The starting design is a 65-residue minibinder set against an Lrp/AsnC family transcriptional regulator from Streptomyces sp. NA04227. All structures and binding outcomes here come from computation, not measurement.

Target: MAKEDRISVLEIARRLGIARGTAQARLDKLFARGVVEGFPPAMSLPAIGYTVIAFAVVQISQGNRPPVIEALDAIAEVCEAHATTGDADLFIRIAARSNSDLQRVIDEIVTVPGVERVSSSIVLSSPIPLRSRQLLERLL

Starting binder: QNYYDGVTRYEFSKEAENGNTAVLTVDIDEDGNVTITQDKPKGVPAEEVYRLFSELYDEAEEALQ

Here is the predicted structure of the unmutated complex.
């Protein structure tokens, strides 16, 4: 059984032995201070079955970047997309449930009108995960 | 397959009905990092593109396992 890593107010209260309302109030303070972005902020992709991560660069035919971005925005497995300079047009992060699920997602991206090439690299490990806490410390 | 600078490249291709080519390339470096590149054939309907790459993926998995 995986350790608790998906959070509802009730589960927080149960695991910490505190009243449901108290857990909600503590979480609300973190959101109000801007320290925590979005809700739920701690959701783990592996814990919900998205254990395969890939980064891809996407080449787009001239003049088609906005409609391609719109189409990619509709694909839930595209976790982030960045417009970059250079030969590739977009750099994107993809999360999938399996290697075959990743193939399905990449094929969906490839079929978007205006996409000409997709080069994807499967993440083997994440020795430095996405983080921003240390930047806050620099500002304090 | 070709070999350059510690990278082994496997290339798989299949021709669409209009004669343009779908290409799937698998690059594996000395550390085992895998990059998969898909070059979309121009002027091919989405359903056929989907089918071509599904077949190319199957071919690559068989050849590499």
């Amino acid at each position: 059984m995986a350790k608790e890593d998906r959070i509802s107010v009730l589960e927080i209260a149960r695991r910490l032995g505190i009243a449901r309302g108290t857990a909600q109030a503590r979480l609300d303070k973190l959101f109000a201070r801007g320290v925590v972005e979005g809700f739920p902020p701690a959701m783990s992709l592996p814990a919900i079955g998205y254990t395969v991560i890939a980064f891809a660069v996407v080449q787009i035919s001239q003049g088609n970047r906005p409609p391609v971005i719109e189409a990619l925005d509709a694909i839930a497995e595209v976790c982030e997309a960045h417009a970059t300079t250079g030969d590739a047009d977009l750099f994107i992060r993809i999360a999938a449930r399996s290697n075959s699920d990743l193939q399905r997602v990449i094929d969906e991206i490839v079929t978007v009108p205006g996409v000409e090439r997709v080069s994807s690299s499967i993440v083997l490990s994440s020795p430095i995960p996405l983080r921003s806490r240390q930047l806050l410390e620099r500002l304090l | 397959q070709n070999y350059y600078d510690g990278v082994t490249r496997y290339e798989f291709s299949k021709e669409a009905e209009n004669g343009n080519t779908a290409v799937l390339t698998v690059d594996i470096d000395e550390d085992g990092n895998v990059t998969i590149t898909q070059d979309k054939p121009k002027g091919v309907p989405a359903e056929e593109v989907y089918r071509l790459f599904s077949e190319l993926y199957d071919e690559a998995e068989e050849a590499l396992q």

The binder's fourth strand pairs with a target strand, with backbone hydrogen bonds from binder I36 to target S120 and from binder Q38 to target V118. Just past that strand, binder K40 reaches the backbone of target V110, V112 and V115. The binder's helix lays V49, Y50, F53 and Y57 against a target helix bearing Q103, D107, V110 and T111. Below, residues numbered above 100 are the target's, and the rest are the binder's. Each variant is made from the best design so far, called the reference, which is initially the starting design.

The first variant changes K to Q at position 40 and Y to F at position 50. It is predicted to bind far less tightly than the reference. No reliable pose emerges, so its contacts are unknown. Glutamine lacks the positive charge that suits lysine to backbone carbonyls, and phenylalanine lacks the hydroxyl of Y50, which lay against D107 and T111. Either substitution could be responsible.

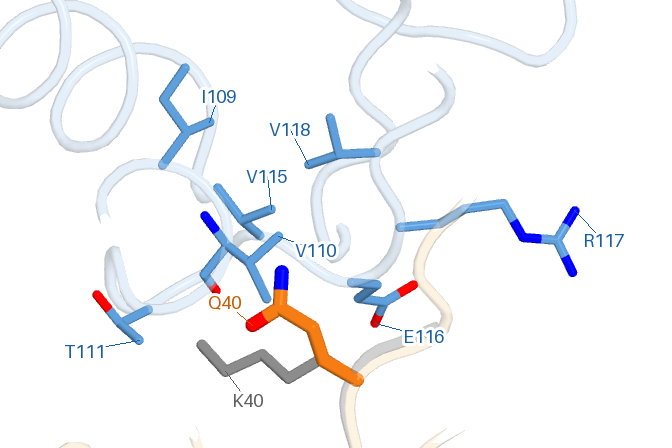
K to Q at position 40, overlaid on the earlier pose near target V110, V115 and E116, with the old side chain gray, the new one orange and target residues blue. These views use one predicted model apiece and draw its polar contacts as dashes; only those that persist from model to model count as bonds in the text.

Next come I to Q at position 36, Q to Y at 38 and Y to R at 50. Together they are predicted to be favorable for binding. Q36 preserves the backbone pairing with S120. Y38 gives up glutamine's hydrogen bond to D107 for one to Q103, and packs against I106 as well as V110. R50 leaves D107 but hydrogen-bonds to T111. An aromatic ring covering nonpolar surface is a plausible benefit, though the three effects cannot be separated. This variant becomes the reference.

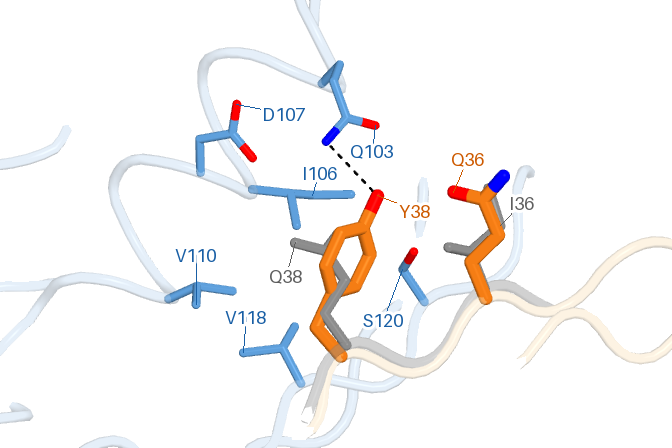
Q to Y at position 38 and I to Q at 36, with target Q103, I106, V110 and S120.

Now take T to I at position 21, K to R at 40 and V to I at 49. Per the model, binding moves downward. Position 21 has no lasting target contact, and I49 rests on T111 as valine did. R40 bonds to the backbone of T111 in place of V115, and both it and Y38 lose their packing on V110. That rearrangement may cost something, but so might a change within the binder's fold.

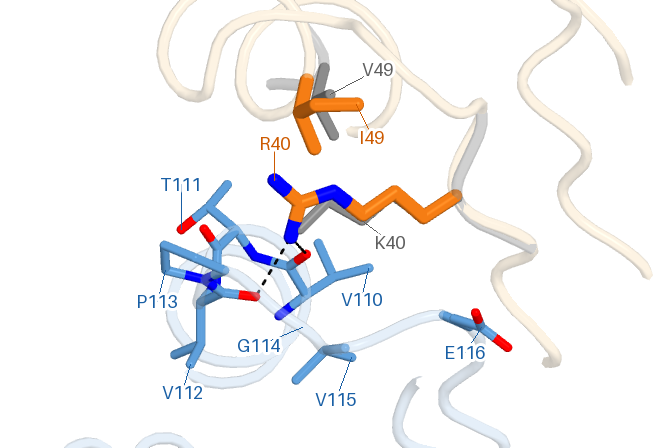
K to R at position 40 and V to I at 49, beside target V110 through E116.

For Q to Y at position 36, T to S at 37 and A to H at 46, the computed outcome is a loss. Y36 offers only the same backbone pairing. S37 keeps the hydrogen bond to S119 but, lacking threonine's methyl group, no longer packs on R117. H46 adds a hydrogen bond to T111 where alanine simply packed, while R50 stops packing there, perhaps through crowding.

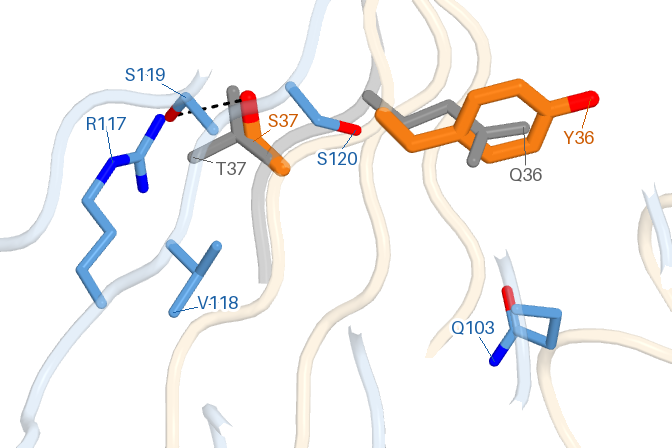
T to S at position 37 and Q to Y at 36, with target R117, S119 and S120.

Another variant pairs T to V at position 37 with K to L at 42. The model suggests that this leaves affinity far lower than before, and it cannot place the binder with confidence. Valine cannot make threonine's hydrogen bond to S119, and leucine removes a charge near E116. Yet K42 only grazes E116 in the reference, so the old contacts hardly explain a drop this large.

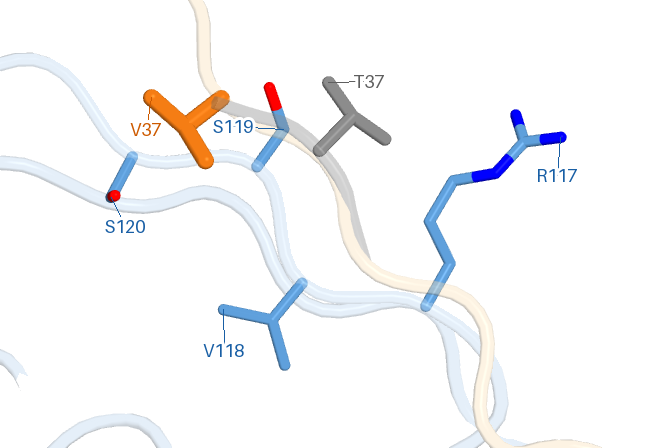
T to V at position 37, overlaid on the earlier pose beside target R117 and S119.

With D to M at position 39 and R to V at 50, the binder is expected to hold the target far less tightly. M39 still lies against R117 but cannot form aspartate's salt bridge. The short V50 loses the hydrogen bond to T111 and scarcely reaches the target helix, and Y38 slips off V110. Both halves of the interface give something up, which probably accounts for the size of the loss.

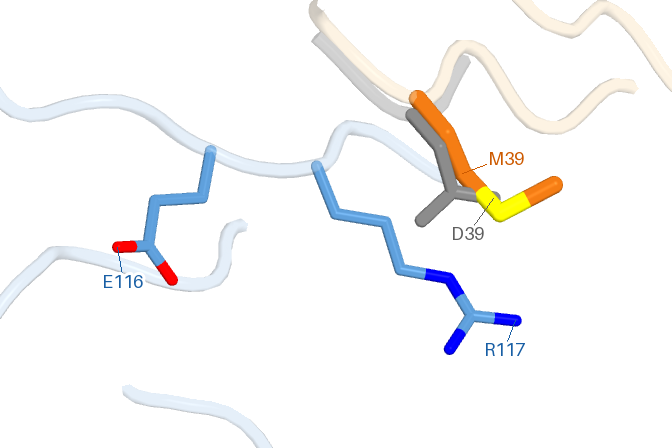
D to M at position 39, with target E116 and R117.

Changing N to F at position 33, T to H at 35 and T to H at 37 is unfavorable for predicted binding. F33 packs on L124, which asparagine only brushed, and the histidines retain the hydrogen bonds to S121 and S119. These contacts do not explain the decline. One possibility is that the strand misses its threonines, whose branched side chains favor an extended backbone.

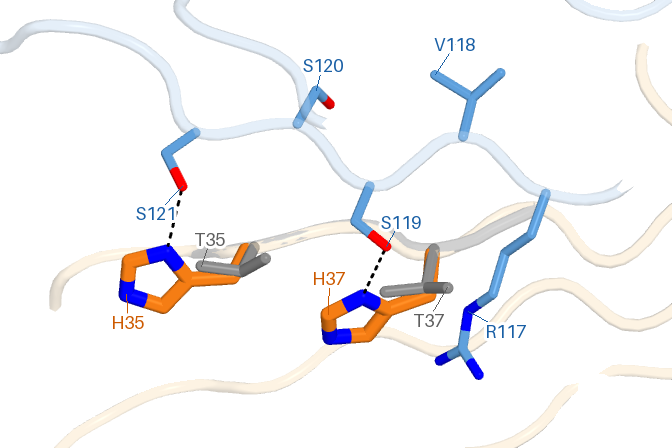
T to H at positions 35 and 37, facing target R117 through S121.

Consider V to I at position 49 with Y to R at 57. Modelled binding moves sharply upward. I49 packs on T111 as before. R57 keeps tyrosine's contact with Q103 and adds a salt bridge to D107, although Y38 loses its hydrogen bond to Q103 and K40 its packing on E116. The new charge pair is the likeliest explanation, though better filling by isoleucine may contribute. This variant becomes the reference.

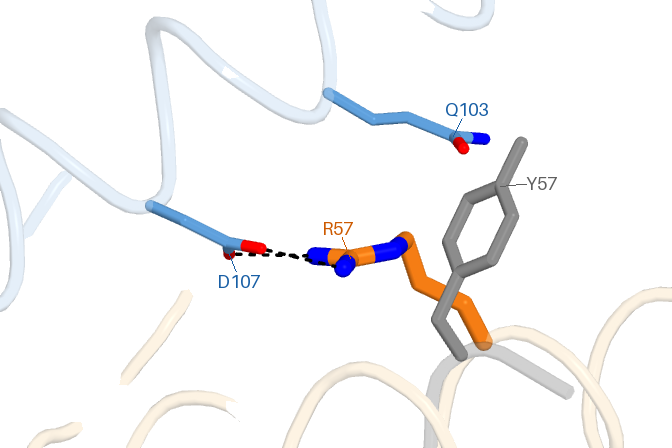
Y to R at position 57, with target Q103 and D107.

For Y to Q at position 3 with K to R at 40, the predicted outcome is a wash. Position 3 makes no stable contact with the target. R40 keeps lysine's hydrogen bonds to the backbone of V110, V112 and V115 and packs on T111 and E116, while it and Y38 cease packing on V110. These exchanges seem to balance.

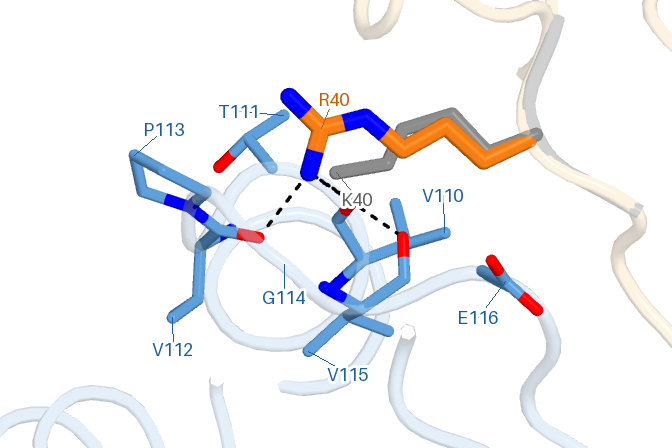
K to R at position 40, near target V110, V112 and V115.

Next, N to S at position 20 accompanies K to R at 40. The model suggests that affinity stays about where it was. Position 20, in the third strand, engages the target with neither side chain, and R40 repeats the contacts just described.

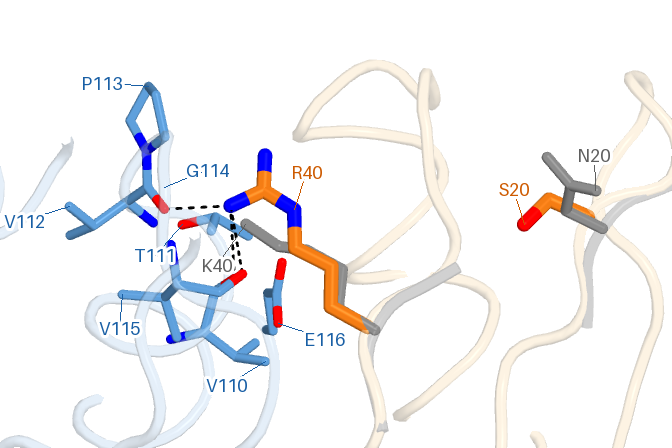
K to R at position 40 and N to S at 20, with target V110 through E116.

The variant with E to P at position 15 and K to R at 40 is expected to bind about as tightly as the reference. Proline often disrupts strands, but here, without target contact, it has no evident cost. R40 bonds to the backbone of T111 instead of V115. That switch also occurred in the earlier, unfavorable variant containing I21, so it probably does not explain that loss by itself.

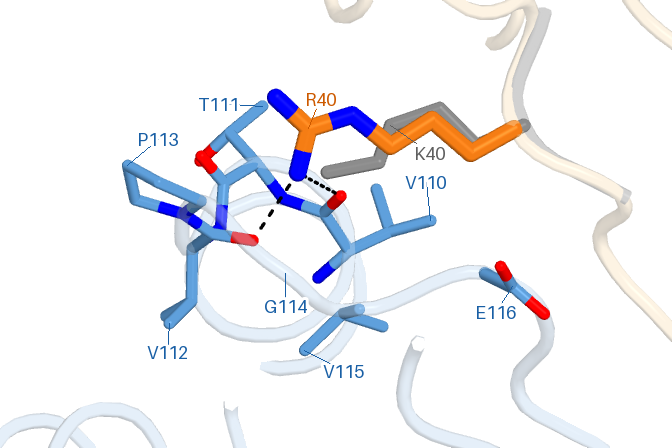
K to R at position 40, near target V110, T111 and V112.

Combining E to K at position 17, K to R at 40 and V to A at 44 is computed to be neutral for binding. Loop positions 17 and 44 hold no persistent target contacts. R40 bonds to the backbone of V110 and V112 but not V115, suggesting that the V115 bond is the more dispensable.

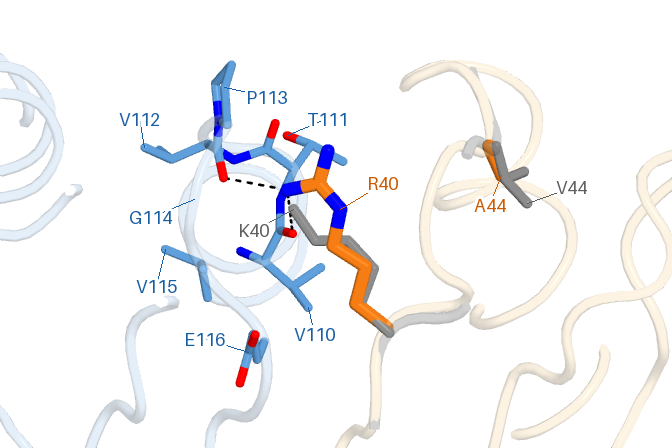
K to R at position 40 and V to A at 44, with target V110 through E116.

After K to R at position 40 and E to A at 47, predicted binding moves neither up nor down. Helix position 47 does not engage the target, and R40 keeps lysine's backbone partners. R50 regains a hydrogen bond to T111 while Y38 again leaves V110, with no apparent net benefit.

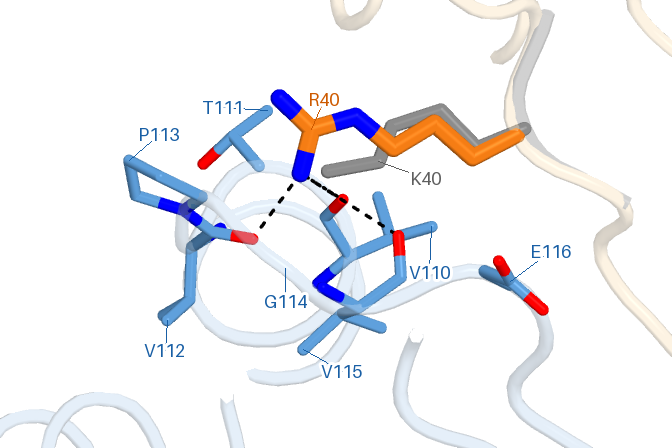
K to R at position 40, with target V110, T111 and V115.

For D to N at position 5 with K to R at 40, the modelled result is a wash. The charge removed from loop position 5 had no regular target partner, and R40 again reaches V110, V112 and V115. In this reference, either long, positive side chain appears to serve at 40.

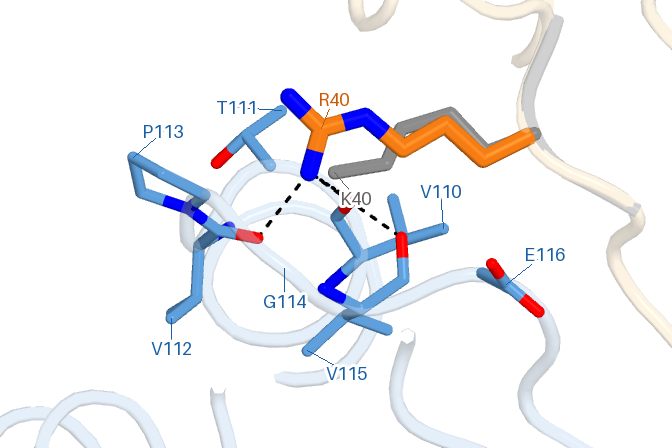
K to R at position 40, beside target V112, V115 and E116.

Now change A to E at position 46 and R to Y at 57. The model puts affinity far lower than before. Y57 still touches Q103, but the salt bridge to D107 disappears, and E46 largely loses alanine's packing on T111. Y38 recovers its hydrogen bond to Q103 and K40 its packing on E116, evidently without compensating. This supports a role for R57, though E46 may share the blame.

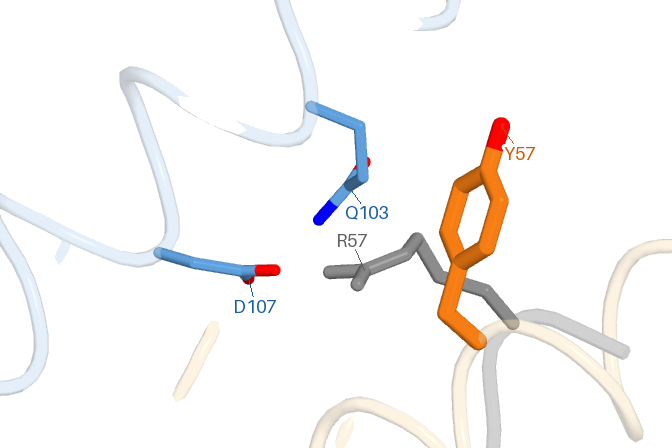
R to Y at position 57, with target Q103 and D107.

With N to I at position 33 and R to G at 50, the variant is predicted to bind less tightly than the reference. I33 gains packing on L124, and K40 on E116, but G50 all but loses contact with T111. Glycine also tends to destabilize helices, making it the more plausible cause.

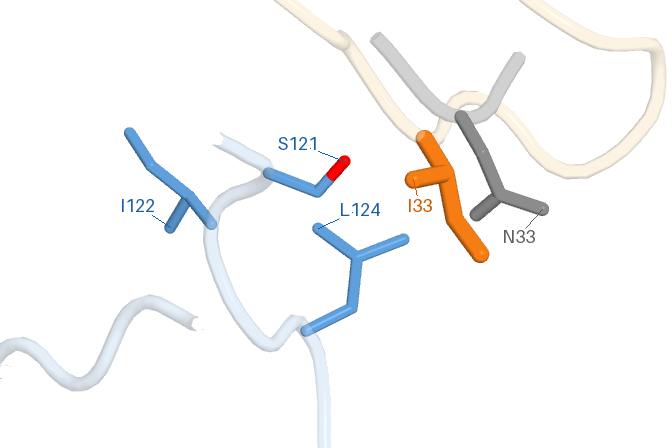
N to I at position 33, with target S121, I122 and L124.

The pair N to Q at position 33 and T to V at 37 is predicted to be neutral. Q33 packs on L124 and reaches the backbone of I122 with a hydrogen bond. V37 loses the bond to S119 but still packs on R117 and S119. A gain may offset a loss, or neither may matter much. Since valine is tolerated here, suspicion for the earlier large drop with V37 shifts toward L42, although the reference has changed.

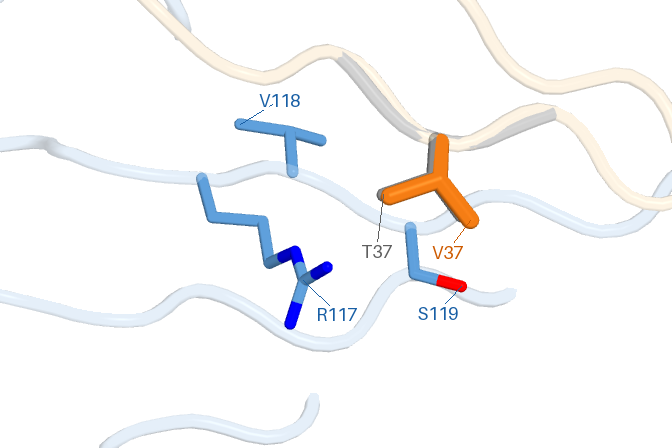
T to V at position 37, with target R117, V118 and S119.

After Q to R at position 36 and F to V at 53, computed binding moves downward. R36 keeps the backbone pairing with S120. V53 only skims V110, where phenylalanine packed, and A46 comes off T111. New hydrogen bonds from R57 and E61 to Q103, and K40 packing on E116, apparently cannot make up for the missing ring.

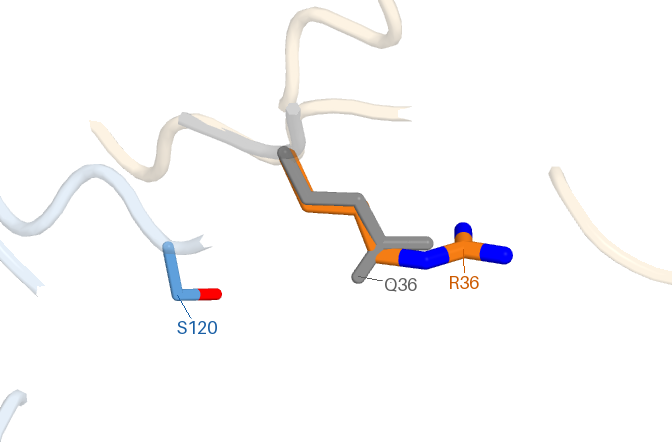
Q to R at position 36, with target S120.

The best design overall is therefore the reference carrying Q36, Y38, I49, R50 and R57, predicted with a confident interface to bind far better than the starting design.

Final binder: QNYYDGVTRYEFSKEAENGNTAVLTVDIDEDGNVTQTYDKPKGVPAEEIRRLFSELRDEAEEALQ

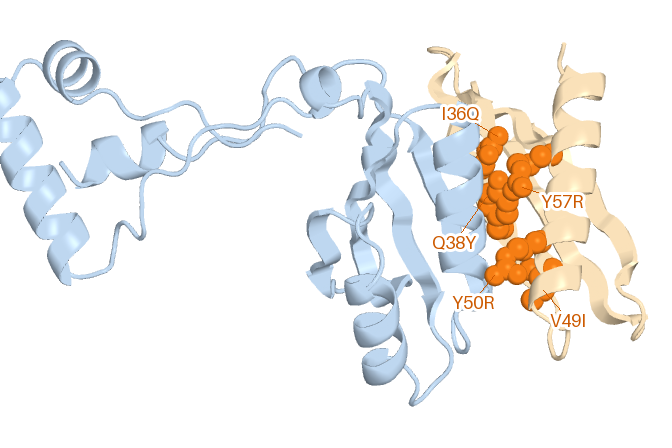
The final complex, with the target pale blue, the binder pale orange and side chains that differ from the start as orange spheres.

The predictions favor a binder that pairs its backbone with target E116, V118 and S120 while covering the neighboring helix. Along the strand, they favor threonine at 35 for S121, a compact branched residue at 37 for R117 and S119, and an acid at 39 for R117. Position 40 suits lysine or arginine, directed at the backbone around V110 and V112. Against the helix, they favor aromatic rings at 38 and 53 over I106 and V110, with alanine at 46, isoleucine at 49 and arginine at 50 around T111. Arginine at 57, paired with D107, accompanies the clearest gain.

Because substitutions came in groups, the cautions are also inferences. The predictions disfavor removing the charges at 39, 40, 42 or 57, shrinking 50 or 53, enlarging 46, and placing histidines at 35 and 37. Added contact with L124 brings no visible improvement.